A binder for this phage protein from Staphylococcus faced a problem of mixed chemistry. Across the helices and loops of the site, leucine, valine and tyrosine side chains lay among carboxylates and amides. Covering nonpolar surface is generally favorable, but stripping water from a polar group is costly unless the binder supplies a new partner.

The target sequence was: MNCQTESVVRLCVRYAEQLSVFEEFTVLDILGDISVDQISDSTLYYICEKFYLLVLQNNVMGVKIIENNMETVCEVKYKKMF

The starting binder was a nanobody of 122 residues: QVQLVESGGGLVQAGASLRLSCAASGSINIDSIITAGWYRQAPGKQRELVAAILWDEDYSNYADSVKGRFTISRDRAKNMVYLQMNSLKPEDTAVYYCNFLHPEGRPVKFSWGQGTQVTVSS

Folding the sequences together gives this model.
Amino acid sequence: MNCQTESVVRLCVRYAEQLSVFEEFTVLDILGDISVDQISDSTLYYICEKFYLLVLQNNVMGVKIIENNMETVCEVKYKKMF
Amino acid sequence: QVQLVESGGGLVQAGASLRLSCAASGSINIDSIITAGWYRQAPGKQRELVAAILWDEDYSNYADSVKGRFTISRDRAKNMVYLQMNSLKPEDTAVYYCNFLHPEGRPVKFSWGQGTQVTVSS
């Protein structure tokens, strides 16, 4: 996995940490908001997977999983709790 | 195809304990599991995280409402995940689902069980 993809993951984390309290989002929402498009499906799923793992590890400040009933990791819904 | 089967649910009194088990079977690639987790859904609510564990690391995450009462664990050799639930409260009443995050082909995906009912009466 290349350094540019890891930079996108870190940008997603910083963006999520700056969201308003109680804002709900998916990784796809963040990627749209920071104008990251034109990426392959495999790169997209890698970003979604890494973000999910960082949230589980408490490495995304104030962010929790609020809904996960789907097969794809890009559809996990998160919430800024603080 | 991955098949997940939960067991160990039931009706208990407040303060009791239950141990949930989740078995992965079928044509799972046991070296490919990334995370395992337990979620719960009460009527009219969204399916919420209860506990998750990184498969290859000694790291677990818990919802605040269950910290200190619930313990997730796994047996990597048997592809089993468990949830020990102590000091159960009526608000723990829900259908409990296990999941695994794993690469079944591309992309990675979650596999879910059918759920097991836990009911805690006062």
């Amino acid at each position: 996995m290349n350094c540019q993809t890891e930079s996108v993951v870190r940008l997603c984390v910083r963006y999520a940490e700056q969201l308003s309290v109680f804002e709900e989002f998916t990784v796809l929402d963040i990627l749209g908001d920071i104008s990251v498009d034109q990426i392959s499906d495999s790169t997209l799923y890698y970003i979604c997977e890494k973000f999910y793992l960082l949230v589980l590890q408490n490495n995304v400040m104030g962010v929790k999983i609020i809904e996960n009933n789907m097969e794809t990791v890009c559809e996990v819904k998160y919430k800024k709790m603080f | 195809q991955v098949q997940l089967v939960e067991s160990g649910g039931g009706l208990v009194q407040a303060g009791a304990s239950l141990r949930l088990s989740c078995a992965a079977s079928g044509s799972i690639n046991i070296d490919s599991i990334i995370t395992a987790g337990w979620y719960r859904q009460a009527p009219g609510k969204q399916r919420e995280l209860v506990a998750a564990i990184l498969w290859d690391e000694d790291y677990s995450n818990y919802a605040d409402s269950v910290k200190g009462r619930f313990t997730i664990s796994r047996d990597r050799a048997k592809n089993m995940v468990y949830l020990q639930m102590n000091s159960l409260k009526p608000e723990d009443t829900a259908v409990y689902y296990c999941n695994f995050l794993h690469p079944e082909g591309r992309p990675v995906k979650f596999s879910w069980g059918q759920g097991t009912q836990v009911t805690v009466s006062s």

All structures and outcomes described here were predicted by computation, and none was measured. Residues are numbered sequentially along each chain, without an antibody numbering scheme. Each mutant was made from the best binder so far, the incumbent, and compared with it.

The first mutant combined L54->F and F110->L, which sharply lowered predicted affinity. In the incumbent, L54 of CDR2 lay against target Q57, while F110 of CDR3 nestled among target Y52, N68, E71, T72, V73 and V76 and shared a backbone hydrogen bond with E71. The mutant could not be placed reliably on the target. Losing so well surrounded a ring was a plausible cause, although the pair did not separate the two mutations.

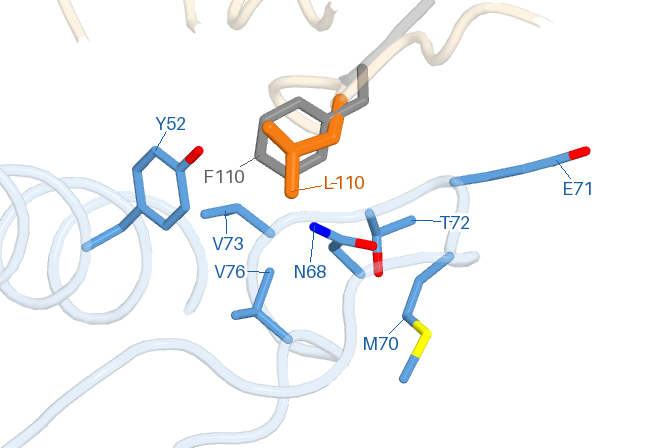
F110->L is shown with target Y52, N68, V73 and V76, the old side chain in gray, the new one in orange and the target residues in blue. The close-ups each come from a single predicted structure, whose polar contacts are dashed; the description keeps to bonds found in a majority of the models.

The mutant with A52->V and N61->F was predicted to bind far less tightly than the incumbent. Both CDR2 residues had touched target L56, and N61 had also made hydrogen bonds to that residue's backbone and to target N58. No dependable structure of the complex emerged. Phenylalanine cannot replace an amide's hydrogen bonds, and valine adds bulk, so either mutation could have been responsible.

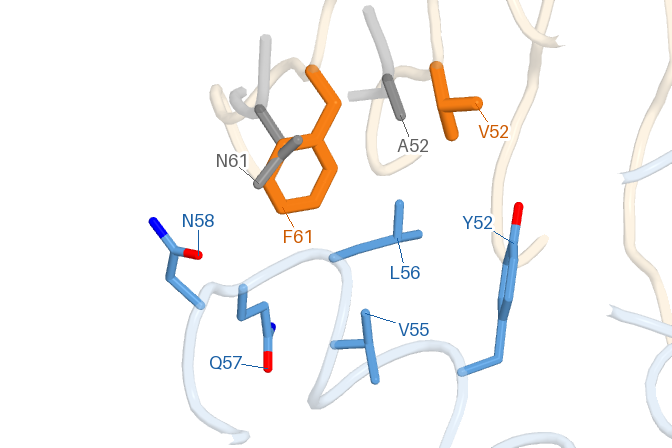
A52->V and N61->F are shown with target V55, L56, Q57 and N58.

Carrying L101->P, the modelled complex appeared much less stable than the incumbent. L101 of CDR3 had rested on target Y52, and the mutant's position on the target was uncertain. Proline probably gave up that nonpolar contact, and it may also have distorted the loop.

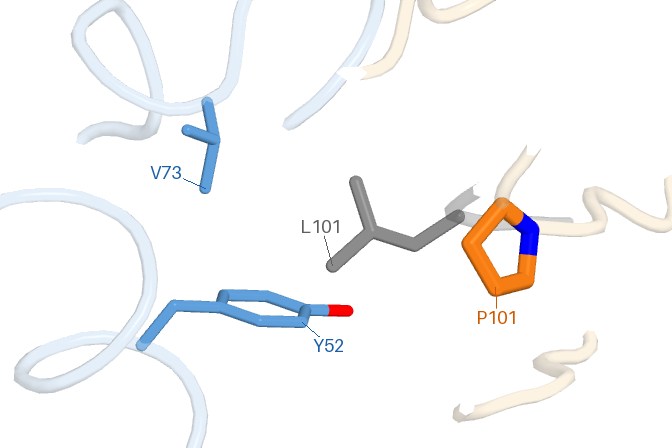
L101->P is superimposed on the incumbent's pose beside target Y52 and V73.

T35->E made predicted binding weaker. In CDR1, T35 had touched target L56. Glutamate kept that contact and reached target Y52, adding a hydrogen bond, but binder N61 lost its packing against target L56 and its hydrogen bond to N58. Those losses, perhaps with the cost of partly burying a charge, seemed to outweigh the new contacts.

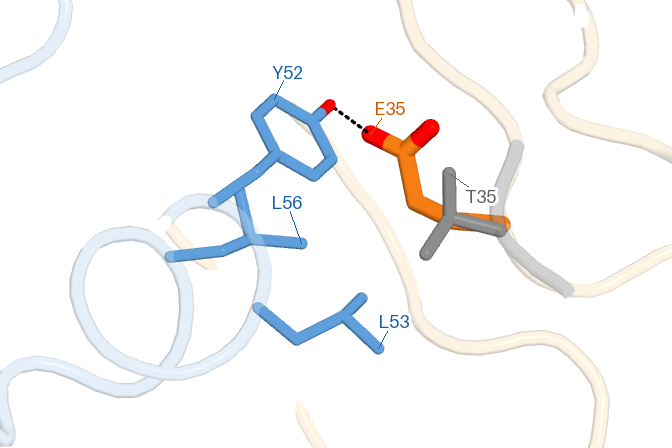
T35->E is shown with target Y52, L53 and L56.

The L101->Y mutant was expected to bind far less avidly than the incumbent. Leucine had fitted against target Y52, whereas tyrosine yielded no trustworthy arrangement of the two proteins. The space may have been unsuited to a larger, rigid side chain with a polar tip.

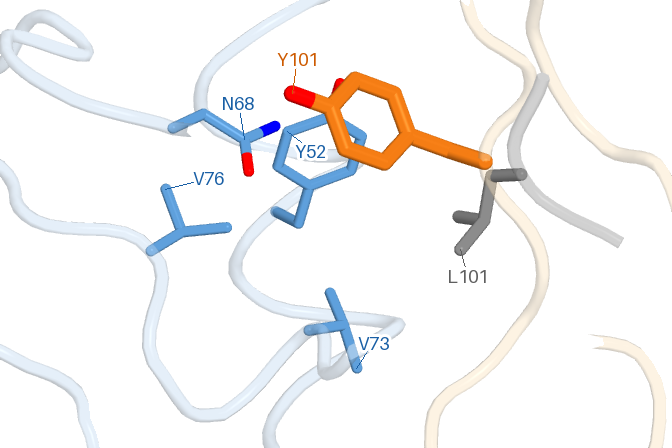
L101->Y is overlaid on the incumbent's pose with target Y52, N68, V73 and V76.

With N99->L in place, the binder was predicted to fall well short of the incumbent. N99 of CDR3 had only grazed target N68, yet the mutant had no well-defined binding mode. The contacts did not explain so large an effect.

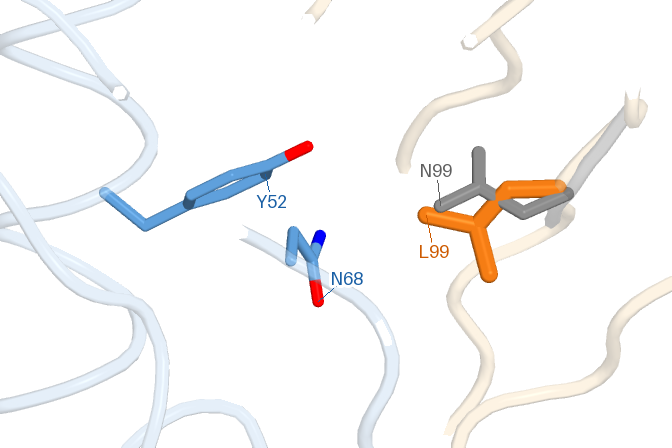
N99->L is superimposed on the incumbent's pose near target Y52 and N68.

Together, N61->R and F110->V greatly reduced computed affinity. Arginine replaced the short amide that had bonded to target L56 and N58, and valine replaced the ring seated among target Y52, V73 and their neighbors. The complex could not be modelled with confidence, and the loss could not be assigned to either mutation alone.

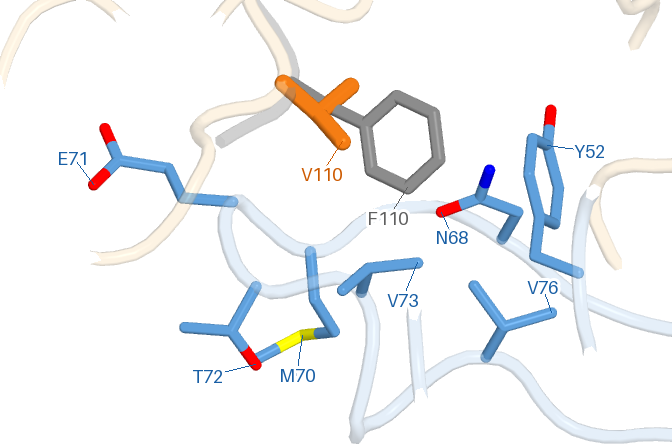
F110->V is overlaid on the incumbent's pose among target Y52, N68, T72, V73 and V76.

The I34->S mutant was predicted to bind more tightly than the incumbent. In CDR1, isoleucine had touched target L53, whereas serine made a hydrogen bond to target E49. Binder F110 lost its packing on target E71, but binder L54, L101 and V108 gained contacts with target L56, V73 and Y45, respectively. A small hydroxyl side chain apparently suited the carboxylate and may have let the surrounding surfaces settle together. This mutant became the incumbent.

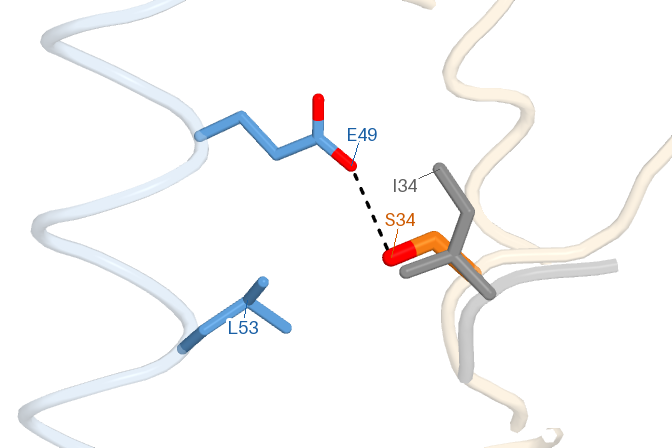
I34->S is shown with target E49 and L53.

With P107->K, the computed complex appeared more stable than the incumbent. The CDR3 proline had touched target Y45 and T72, and lysine kept only Y45. Neighboring binder R106 now reached target D41, although binder N61 lost its hydrogen bond to target N58. A freer backbone, or extra positive charge near an acidic surface, might have accounted for the gain. The mutation was carried forward alongside S34.

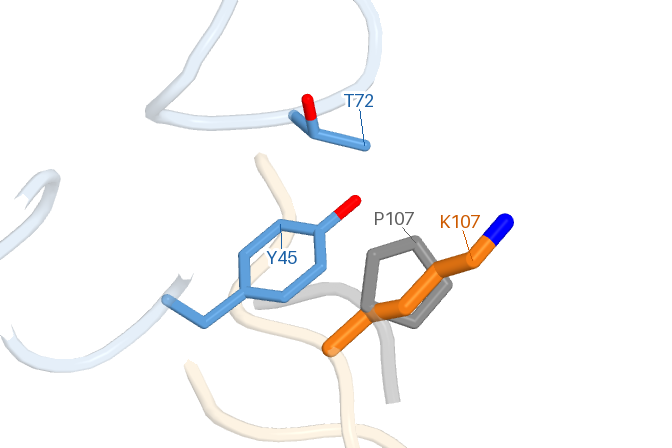
P107->K is shown with target Y45 and T72.

T35->S made little difference to predicted binding. Threonine had packed against target L56, while serine merely brushed target Y52, L53 and L56. The threonine methyl group therefore seemed to contribute little, and the incumbent kept T35.

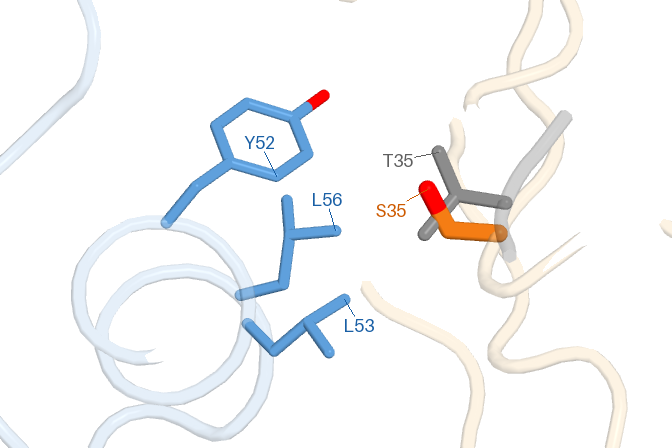
T35->S is shown beside target Y52, L53 and L56.

The L101->I mutant was expected to bind much less avidly than the incumbent. Leucine had spanned target Y52 and V73, but isoleucine touched only Y52. Farther away, binder L54 lost contact with target L56, and binder E57 lost a hydrogen bond to target Q57. Because the two side chains are nonpolar isomers, the result pointed to shape: branching nearer the backbone may have shifted how the binder sat.

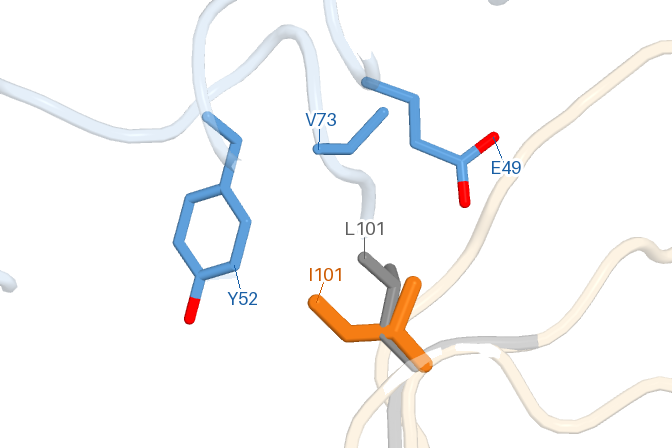
L101->I is shown with target E49, Y52 and V73.

With F110->L alone, the binder was predicted to underperform the incumbent by a wide margin. The ring had contacted target Y52, N68, T72, V73 and V76, and no reliable complex was found without it. Here the mutation was isolated from L54->F, and it suggested that a smaller aliphatic group could not fill the same space.

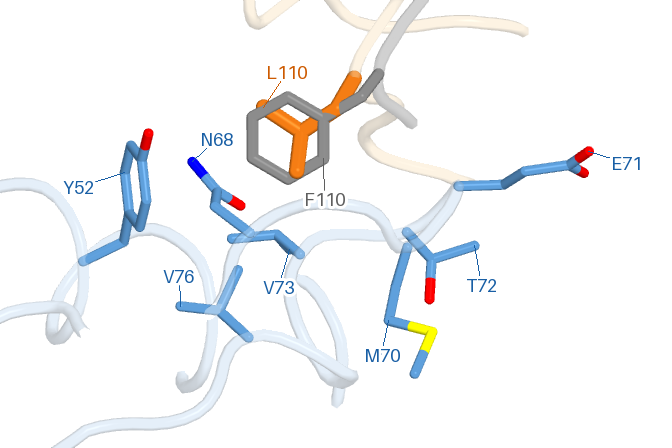
F110->L is shown among target Y52, N68, T72, V73 and V76.

F110->Y lowered predicted affinity steeply. Tyrosine retained the ring that had lain against target Y52, V73 and V76, yet the binder's placement became uncertain. The added hydroxyl may have lacked room or a polar partner. Taken with the leucine result, this implied a pocket closely matched to phenylalanine.

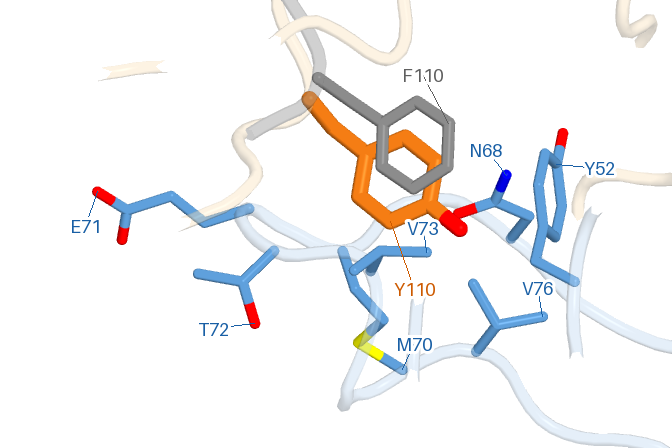
F110->Y is superimposed on the incumbent's pose with target Y52, N68, M70, V73 and V76.

The V108->F mutant was computed to bind about as tightly as the incumbent. Both CDR3 residues touched target Y45, E49 and V73 and made the same backbone hydrogen bond to V73. Binder L54 gained a contact with target L53, to no evident benefit. Position 108 seemed to have room for a ring without needing one, and valine stayed.

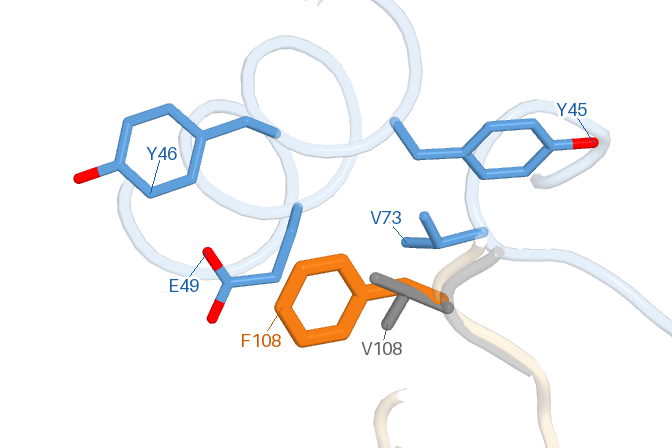
V108->F is shown with target Y45, Y46, E49 and V73.

Carrying L54->I and Y59->I, the modelled complex appeared more stable than the incumbent. In CDR2, I54 kept leucine's contacts with target L56 and Q57 and added L53. Binder Y59 had packed against target Q57 and made hydrogen bonds to its backbone and to N58, whereas I59 scarcely reached Q57. Meanwhile, binder N61 recovered its hydrogen bond to target N58. Broader nonpolar packing and the restored bond may have repaid the loss of tyrosine, but neither mutation was tested alone. Both passed into the new incumbent.

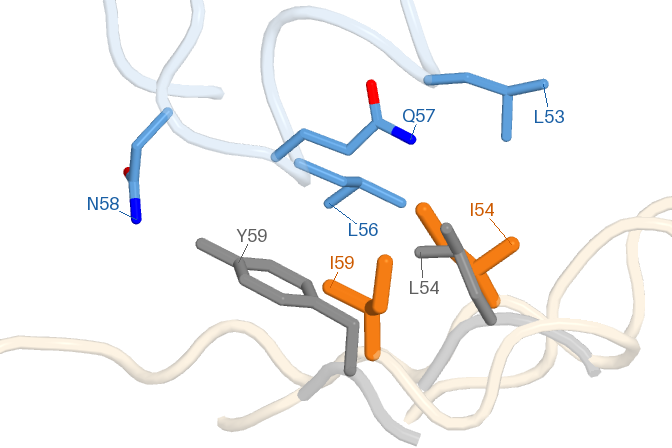
L54->I and Y59->I are shown with target L53, L56, Q57 and N58.

T35->W made predicted binding far weaker. Threonine now lay against target Y52 and L56, and the tryptophan mutant found no convincing position on the target. Since serine had been tolerated and glutamate disfavored, limited room was a reasonable inference.

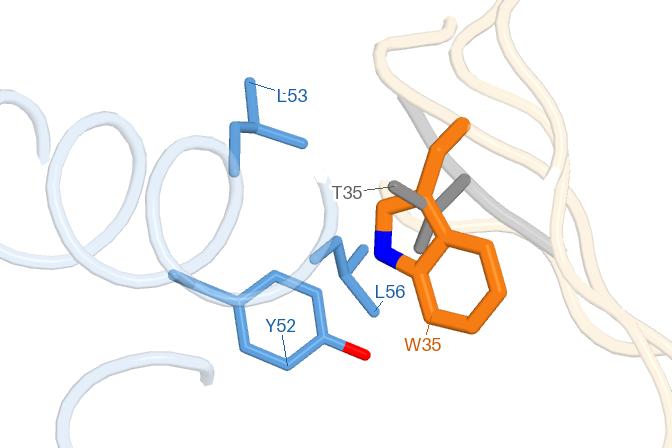
T35->W is shown with target Y52, L53 and L56.

The mutant combining L101->Y and V108->R was expected to bind far less avidly than the incumbent. Y101 kept target V73 but exchanged Y52 for packing and a hydrogen bond with E49. R108 formed a salt bridge with the same glutamate, giving up valine's packing and its backbone bond to target V73. Binder T35 gained a hydrogen bond to target Y52, and binder F110 a contact with target E71. However, binder S34, R106 and K107 lost their respective interactions with target E49, D41 and Y45. The new polar pairs apparently came at the expense of the existing fit. L101->Y had already fared poorly alone, so arginine's own effect remained unknown.

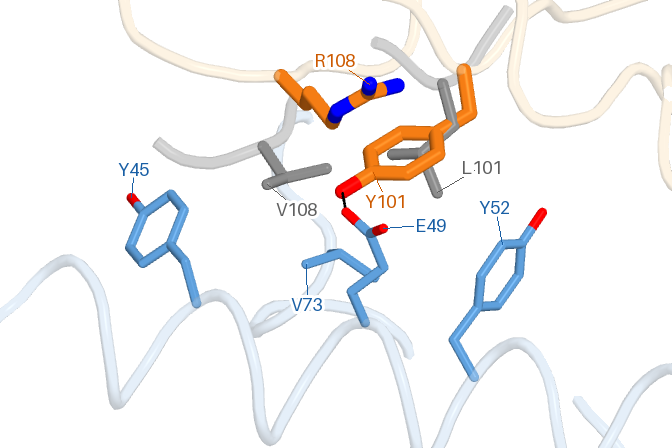
L101->Y and V108->R are shown with target Y45, E49, Y52 and V73.

With S34->A and K107->S in place, the binder was predicted to fall far behind the incumbent. Alanine could not make serine's hydrogen bond to target E49 and hardly touched it. S107 still contacted target Y45 but lacked lysine's length and charge. Either loss, or both, could have mattered.

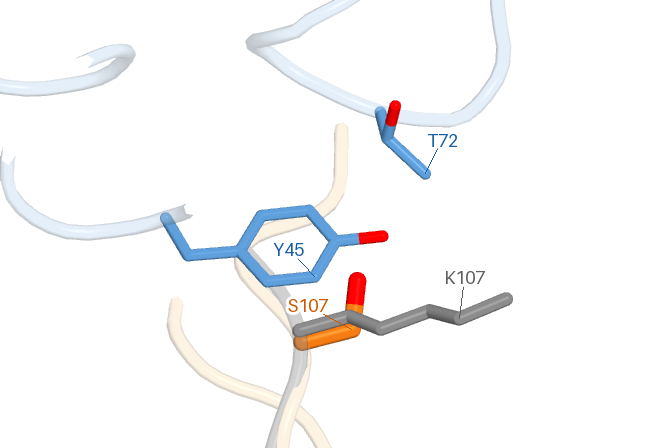
K107->S is shown with target Y45 and T72.

The best design overall carried I34->S, L54->I, Y59->I and P107->K, and it was predicted to bind far more strongly than the starting nanobody.

Its sequence was: QVQLVESGGGLVQAGASLRLSCAASGSINIDSISTAGWYRQAPGKQRELVAAIIWDEDISNYADSVKGRFTISRDRAKNMVYLQMNSLKPEDTAVYYCNFLHPEGRKVKFSWGQGTQVTVSS

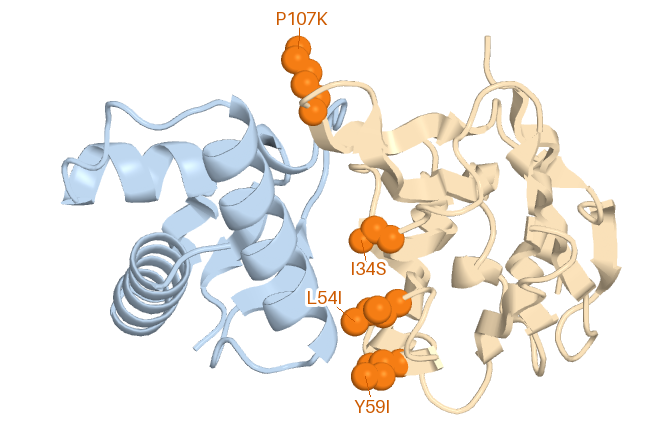
The whole final complex is shown with the target in pale blue, the binder in pale orange and the side chains that differ from the start as orange spheres.

The predictions favored a binder with a precisely shaped nonpolar center in CDR3: phenylalanine at 110 against target Y52, M70, T72 and V76, and leucine at 101 across target Y52 and V73. Backbone hydrogen bonds from binder 108 and 110 to target V73 and E71 accompanied this packing, with either valine or phenylalanine serving at 108. Around target L56, the favored binder had a small residue at 35, threonine or serine, together with A52, the hydrogen-bonding amide of N61, and I54, which was introduced jointly with I59.

Toward the acidic part of the site, the predictions favored serine at binder position 34, paired with target E49, and lysine over proline at 107, beside target Y45. Binder R106 and K109 formed salt bridges with target D41 and E71 in the final model, although neither was tested by mutation. The changes to avoid, on these predictions, were glutamate or tryptophan at binder position 35, leucine at 99, and even conservative replacements at 101 and 110. Added hydrogen bonds and salt bridges did not ensure better predicted binding when established contacts were lost along the way.